User: What surface of this Bacteroidota thioesterase does the 64-residue minibinder cover?

Target: MSKIRNPFVKREGYNCFGCSPDNKQGLRLNFEIDGDFVVARWQPEPHFQGWNNTLHGGIQATLLDELASWLVFVKLNTSGVTSRMEVKLRKPVTTNQGTLFLKGKLREMKRNIAVIDTWLYNSEMEMCTEAVMYYFTFPQEIAKEKFWYPGKDAFFDPRD

Starting binder: MSKFDKEFDKMMREMAYEEARVAAEFLREAIEDGGEDVEFEIEVEEDEDGDYVFRIFVTPKKNQ

Co-folded model of the target and the binder:
Amino acid sequence: MSKIRNPFVKREGYNCFGCSPDNKQGLRLNFEIDGDFVVARWQPEPHFQGWNNTLHGGIQATLLDELASWLVFVKLNTSGVTSRMEVKLRKPVTTNQGTLFLKGKLREMKRNIAVIDTWLYNSEMEMCTEAVMYYFTFPQEIAKEKFWYPGKDAFFDPRD
Amino acid sequence: MSKFDKEFDKMMREMAYEEARVAAEFLREAIEDGGEDVEFEIEVEEDEDGDYVFRIFVTPKKNQ
Repeated sequence: MSKIRNPFVKREGYNCFGCSPDNKQGLRLNFEIDGDFVVARWQPEPHFQGWNNTLHGGIQATLLDELASWLVFVKLNTSGVTSRMEVKLRKPVTTNQGTLFLKGKLREMKRNIAVIDTWLYNSEMEMCTEAVMYYFTFPQEIAKEKFWYPGKDAFFDPRD
Repeated sequence: MSKFDKEFDKMMREMAYEEARVAAEFLREAIEDGGEDVEFEIEVEEDEDGDYVFRIFVTPKKNQ
């Protein structure tokens, strides 16, 4: 597995709900590459763990959407915006039993739409939620100019 | 489908719709931070395995 660095932390005022390590109310996601997959481990913070011991499905969808956006950054070398998501809630997710596991993989490109399969597993590695994310991807020049895309190399440590 | 099964299905669909609405709100915040106004359409269904699925469709408001 290869670590994916967050180059956006260098921006003044960066406080993204999904991925900023400094947003104590956020998800604080970190990602890695594992072959064709982008993966993450996620431990709910205390403010997520008191909700009837069940993780809200909207939070589950948001976790998977963030993973898909990072797949676009590092596998497609650009940025994109969600145009559609399809989320299947197969099994409740318990917040108080350990680390959750996320993964996603590019299924196909349909013109500039990336179709991305994503999955969420509980601490016992049971698949609880699956989703298909549809990302409208931008030409790389537009992503750099308008969406702060720093280039693929910014997501990796040159010493790796 | 029994009366209990119909009431259970209604409850599950309403929960899935509310979960979709929460996901859409996070998505709205992310997209509008990038300067684009959008509309959402939410659909909920039960698939052939009995699992609940929600779909969120995103469209720009300018295409009114």

Expert: It covers the target's strand from Thr82 to Leu89, the helix around Gly58 and Thr62, and nearby loops. The binder's second strand pairs with that strand, while its helix lies against the target's helix. All structures and binding effects here are computed, not measured.

User: Does M15F make this a better or a worse binder?

Expert: A worse one, by prediction, so it is dropped. Neither methionine nor phenylalanine at this binder helix position keeps steady contact with the target. Binder Glu19 gains a hydrogen bond to target Gly58's backbone, so the contacts don't explain the decline.

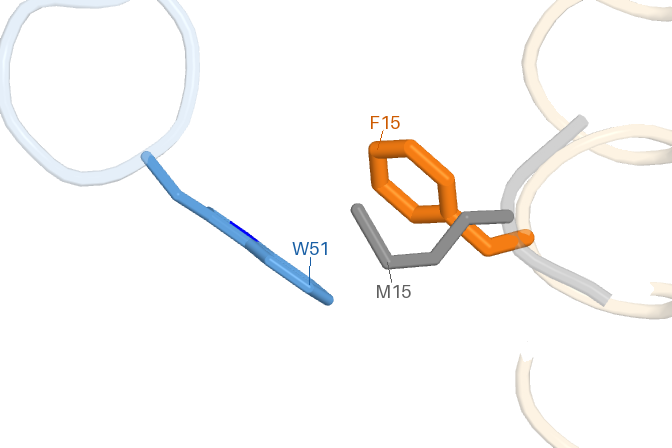
M15F near target Trp51, with the old side chain gray, the new one orange and target residues blue. Throughout, dashed lines are the polar contacts of just the one model drawn; the text follows the consensus of the predictions, so the two can differ.

User: Good or bad for binding: V22A?

Expert: Very bad, the predictions say. Val22, on the binder's helix, rests against target His56 and Gly58, whereas the alanine variant cannot be placed reliably. Alanine is probably too short to fill that space.

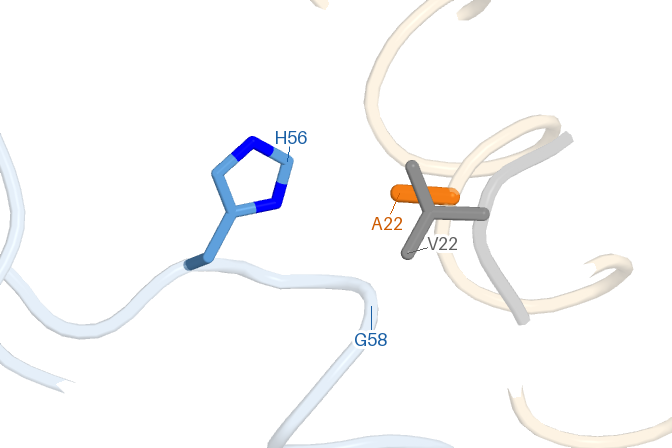
V22A beside target His56 and Gly58.

User: Any binding benefit from Y52W?

Expert: Yes, a predicted benefit, making this the best design so far. Both residues, on the binder's second strand, form the same backbone hydrogen bond with target Leu89, so the contacts leave the gain unexplained. Subsequent variants carry Trp52.

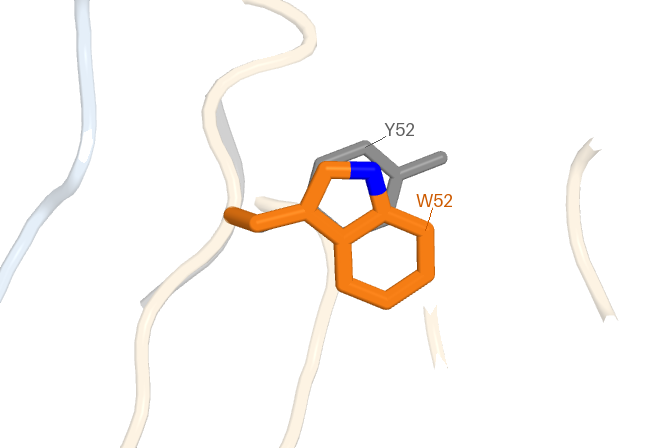
Y52W, with no target residue close enough to draw.

User: Would I56F improve, impair or maintain binding?

Expert: It likely impairs it severely. Binder Ile56 pairs with target Met85 through the backbone and packs against it. Phenylalanine does both and reaches target Val87, but the binder's helix contacts shift: Glu19 loses target His56, and Val22 loses target Gly58. The bulky ring may disturb how the helix sits.

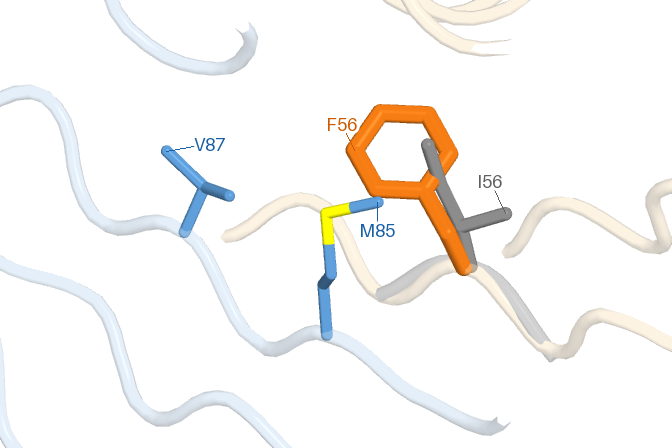
I56F beside target Met85 and Val87.

User: Does R55T retain, exceed or fall short of the binding of the best design so far?

Expert: It retains it in the model, and Arg55 stays. This binder strand arginine forms a salt bridge with target Glu86 but lies near the like-charged target Arg84. Threonine still touches Glu86 while shedding both attraction and repulsion, which may cancel.

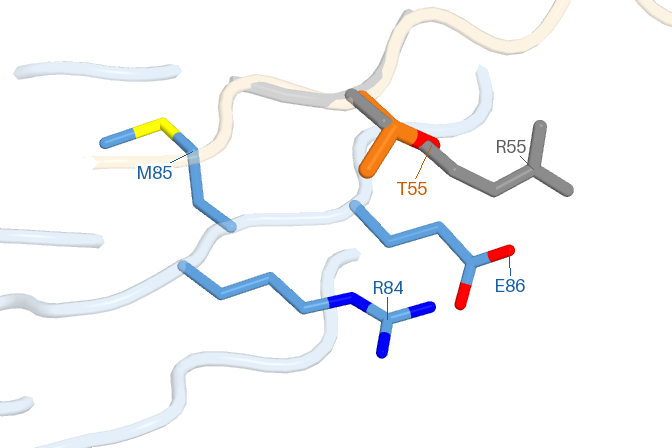
R55T opposite target Arg84, Met85 and Glu86.

User: Is the binder better or worse with L27F?

Expert: Predicted to be much worse. Leu27, on the binder's helix, nestles against target Thr82 and Met85. With phenylalanine, no dependable complex emerges, perhaps because the rigid ring doesn't fit there.

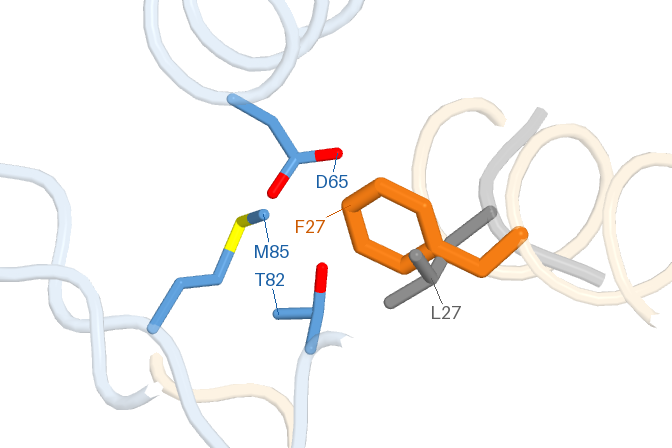
L27F near target Asp65, Thr82 and Met85.

User: Are V22A and I56L together good or bad?

Expert: Very bad for predicted binding. Binder Ala22 only grazes target His56 and Gly58, where valine packs, while binder Leu56 keeps isoleucine's contacts with target Met85. Binder Ile31 also loses target Val81, and new contacts elsewhere don't compensate. V22A is costly alone, so leucine's share is unclear.

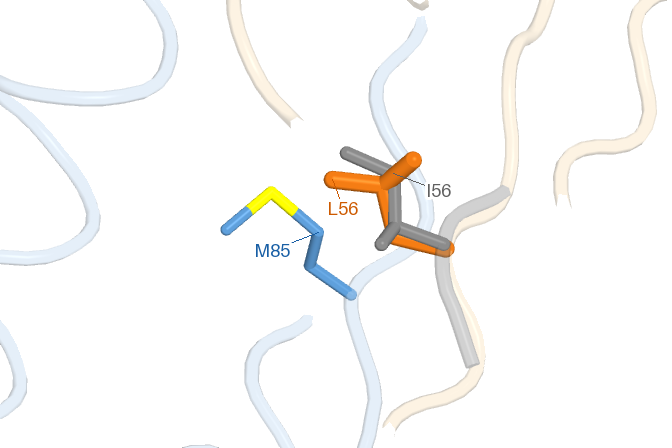
I56L beside target Met85.

User: Any benefit from M15F with A16M?

Expert: No predicted benefit, no harm, and neither is kept. Neither original helix residue steadily touches the target. Binder Phe15 now brushes target Trp51 and Leu89, and binder Met16 packs against Leu89, which binder Phe54 loses. Met16 may offset the cost of Phe15, though Trp52 is also present this time.

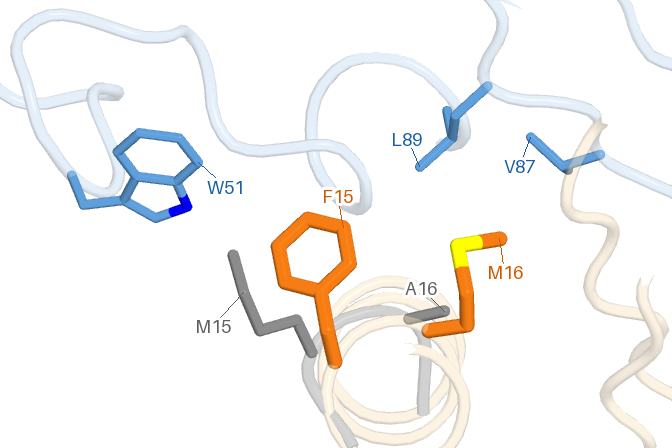
M15F and A16M near target Trp51, Val87 and Leu89.

User: What is your estimate for D47E?

Expert: It likely maintains binding, so Asp47 stays. On the binder's first strand, either acid forms a salt bridge with target Lys88. The longer glutamate also packs against that lysine, and binder Asp49 and Asp51 gain salt bridges to it. However, glutamate approaches the negative target Glu86, possibly erasing those gains.

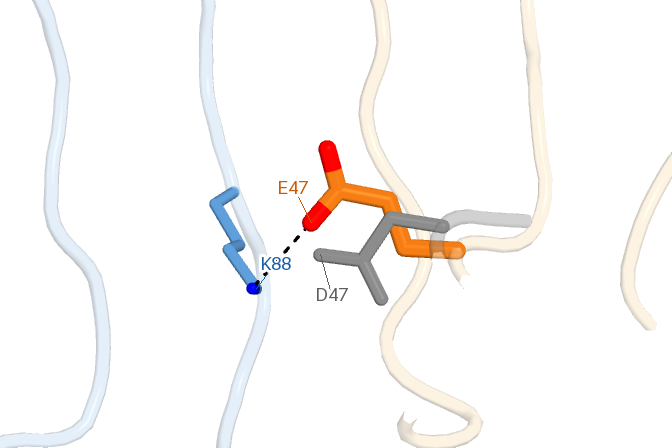
D47E beside target Lys88.

User: How does L27M with I56L compare with the best design so far?

Expert: Its computed binding falls far short. Binder Met27 keeps target Thr82 but lacks leucine's contact with target Met85, while binder Leu56 preserves isoleucine's contacts. Poorer packing around Met85 is plausible, but neither substitution is isolated.

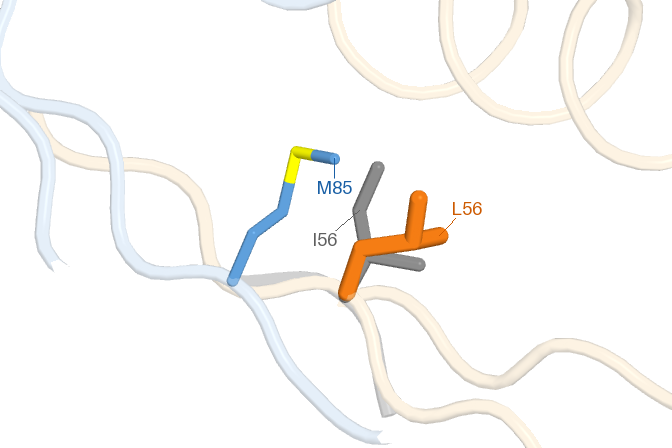
I56L next to target Met85.

User: Do F54I and I56M make a better or a worse binder?

Expert: A far worse one, as modelled, with no trustworthy placement. Binder Phe54 normally packs against target Ala61, Val87 and Leu89, and binder Ile56 against target Met85. Losing the ring may leave a hollow, and flexible methionine may fit poorly; either could be responsible.

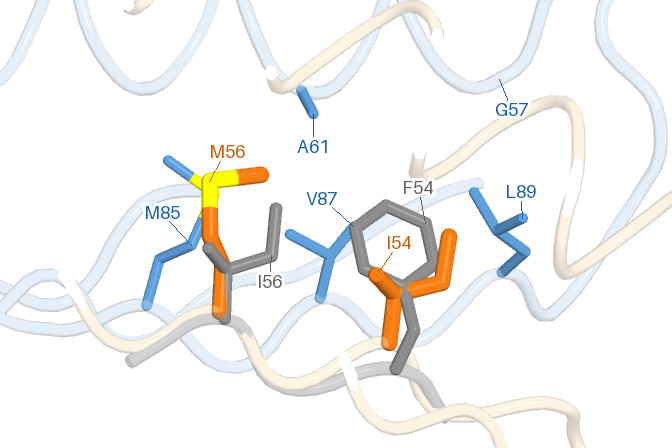
F54I and I56M near target Ala61, Met85, Val87 and Leu89.

User: Good or bad: A23L with F26L?

Expert: Predicted to be very bad, and how it would sit is uncertain. On the binder's helix, Ala23 just skims target Gly58, Ala61 and Thr62, while Phe26 covers target Phe17, Ile59 and Thr62. Leucine could crowd the first site, underfill the second, or both.

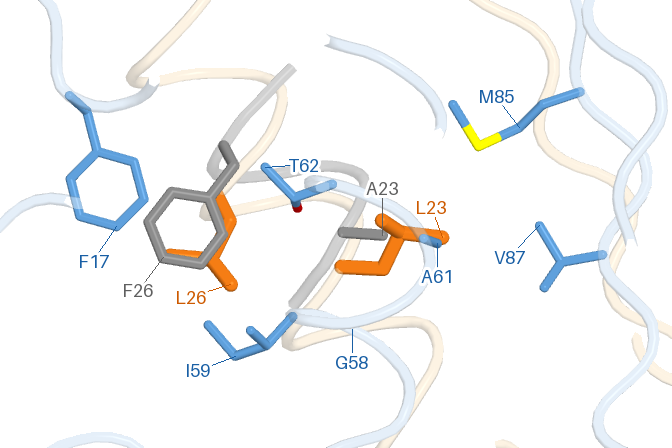
A23L and F26L near target Phe17, Gly58, Ile59, Ala61 and Thr62.

User: Any benefit from F26L with I56W?

Expert: None. The pair is a large predicted liability and yields no convincing complex. It removes the binder's ring from target Phe17, Ile59 and Thr62 and puts a bulky one where isoleucine meets target Met85. Crowding would fit the I56F result, but the effects can't be separated.

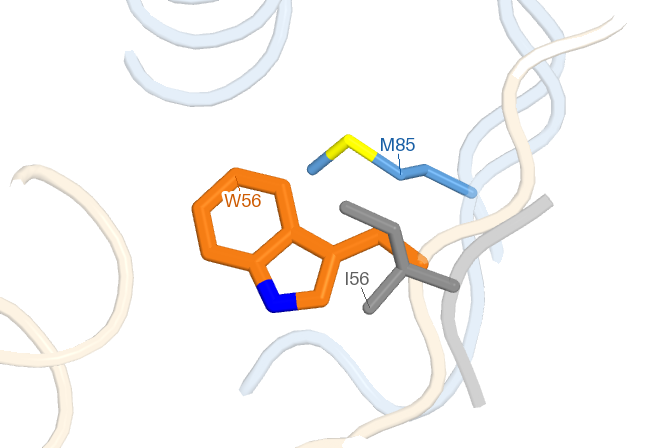
I56W beside target Met85.

User: Would E19Q with F40Y improve, impair or maintain binding?

Expert: They likely improve it, and join Trp52 in the best design so far. On the binder's helix, Gln19 keeps glutamate's packing against target His56 and Gly57 and its hydrogen bond to Gly57's backbone. Position 40, on the binder's first strand, has no steady target contact either way. Shedding a charge against the target might help, but neither substitution can be credited individually.

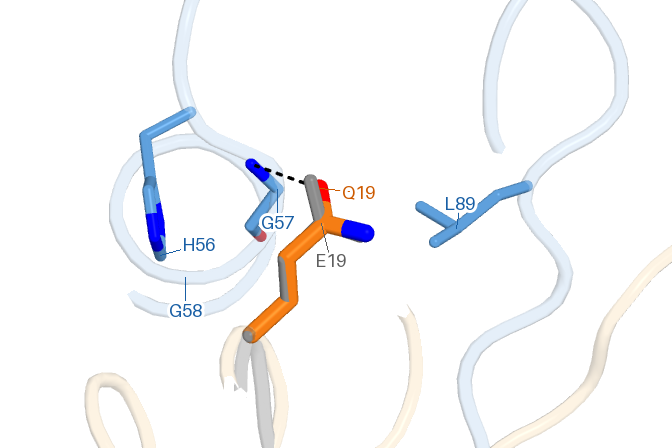
E19Q near target His56, Gly57, Gly58 and Leu89.

User: Does A30R retain, exceed or fall short of that design's binding?

Expert: It is predicted to retain it and isn't carried forward. Ala30, on the binder's helix, has no steady target contact. Arginine forms salt bridges with target Asp65 and Glu66 and hydrogen bonds with target Thr82 and Tyr135. The cost of stripping water from these groups may consume the gain.

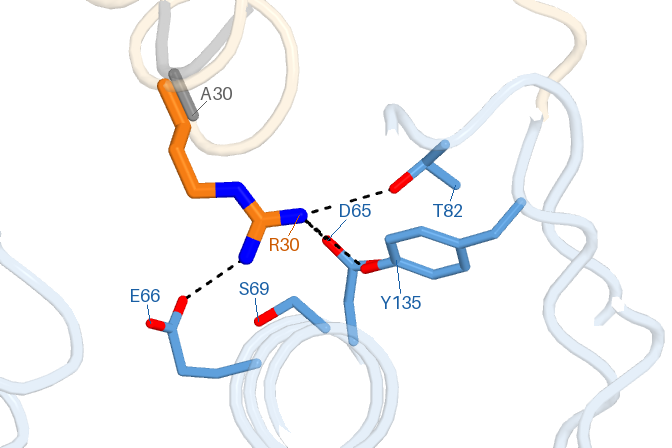
A30R among target Asp65, Glu66, Thr82 and Tyr135.

User: Is the binder better or worse with V58A?

Expert: Much worse, by prediction. On the binder's second strand, alanine keeps valine's backbone hydrogen bond and packing with target Ser83, and binder Met15 gains target Trp51. The contacts don't explain the loss, though alanine is less suited to strands and may weaken this one.

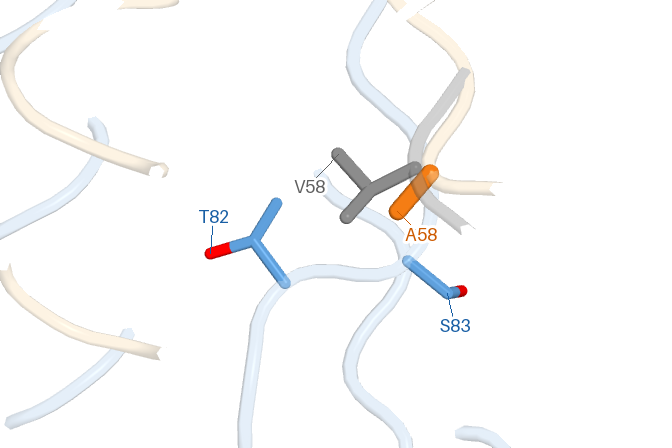
V58A beside target Thr82 and Ser83.

User: Which design is best overall?

Expert: The one carrying E19Q, F40Y and Y52W, which has a confidently modelled interface and is predicted to bind better than the start.

Its sequence: MSKFDKEFDKMMREMAYEQARVAAEFLREAIEDGGEDVEYEIEVEEDEDGDWVFRIFVTPKKNQ

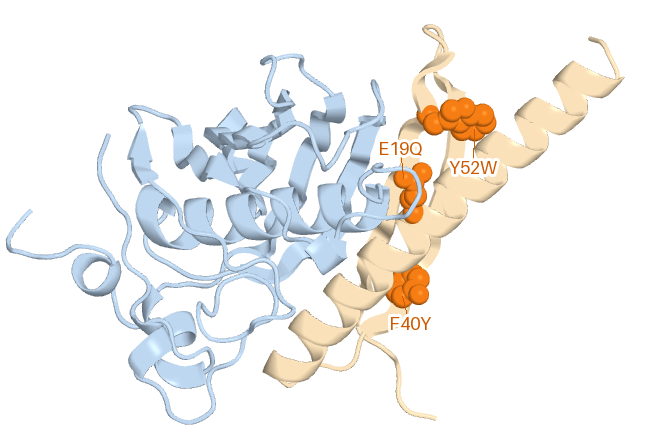
The final complex, with the target pale blue, the binder pale orange and substituted side chains as orange spheres.

User: What does this target want from a binder?

Expert: The predictions favor a paired strand with closely fitted hydrophobic side chains. Binder Trp52, Phe54, Ile56 and Val58 make backbone hydrogen bonds with target Leu89, Val87, Met85 and Ser83, respectively. Tryptophan is preferred to tyrosine at 52, and branched isoleucine and valine suit 56 and 58.

On the binder's helix, they favor Val22 against target His56 and Gly58, and Leu27 against target Thr82. Gln19, introduced alongside Tyr40, supplies a neutral hydrogen-bonding partner for target Gly57. Small Ala23 and aromatic Phe26 and Phe54 also look worth keeping, though they are changed only in paired substitutions.

Charged positions seem more forgiving: either acid at binder 47 suits target Lys88, and salt bridges gained at 30 or lost at 55 leave predicted binding similar. The predictions argue against shrinking binder 22 or 58 to alanine, placing rings at 27 or 56, and adding Phe15 alone.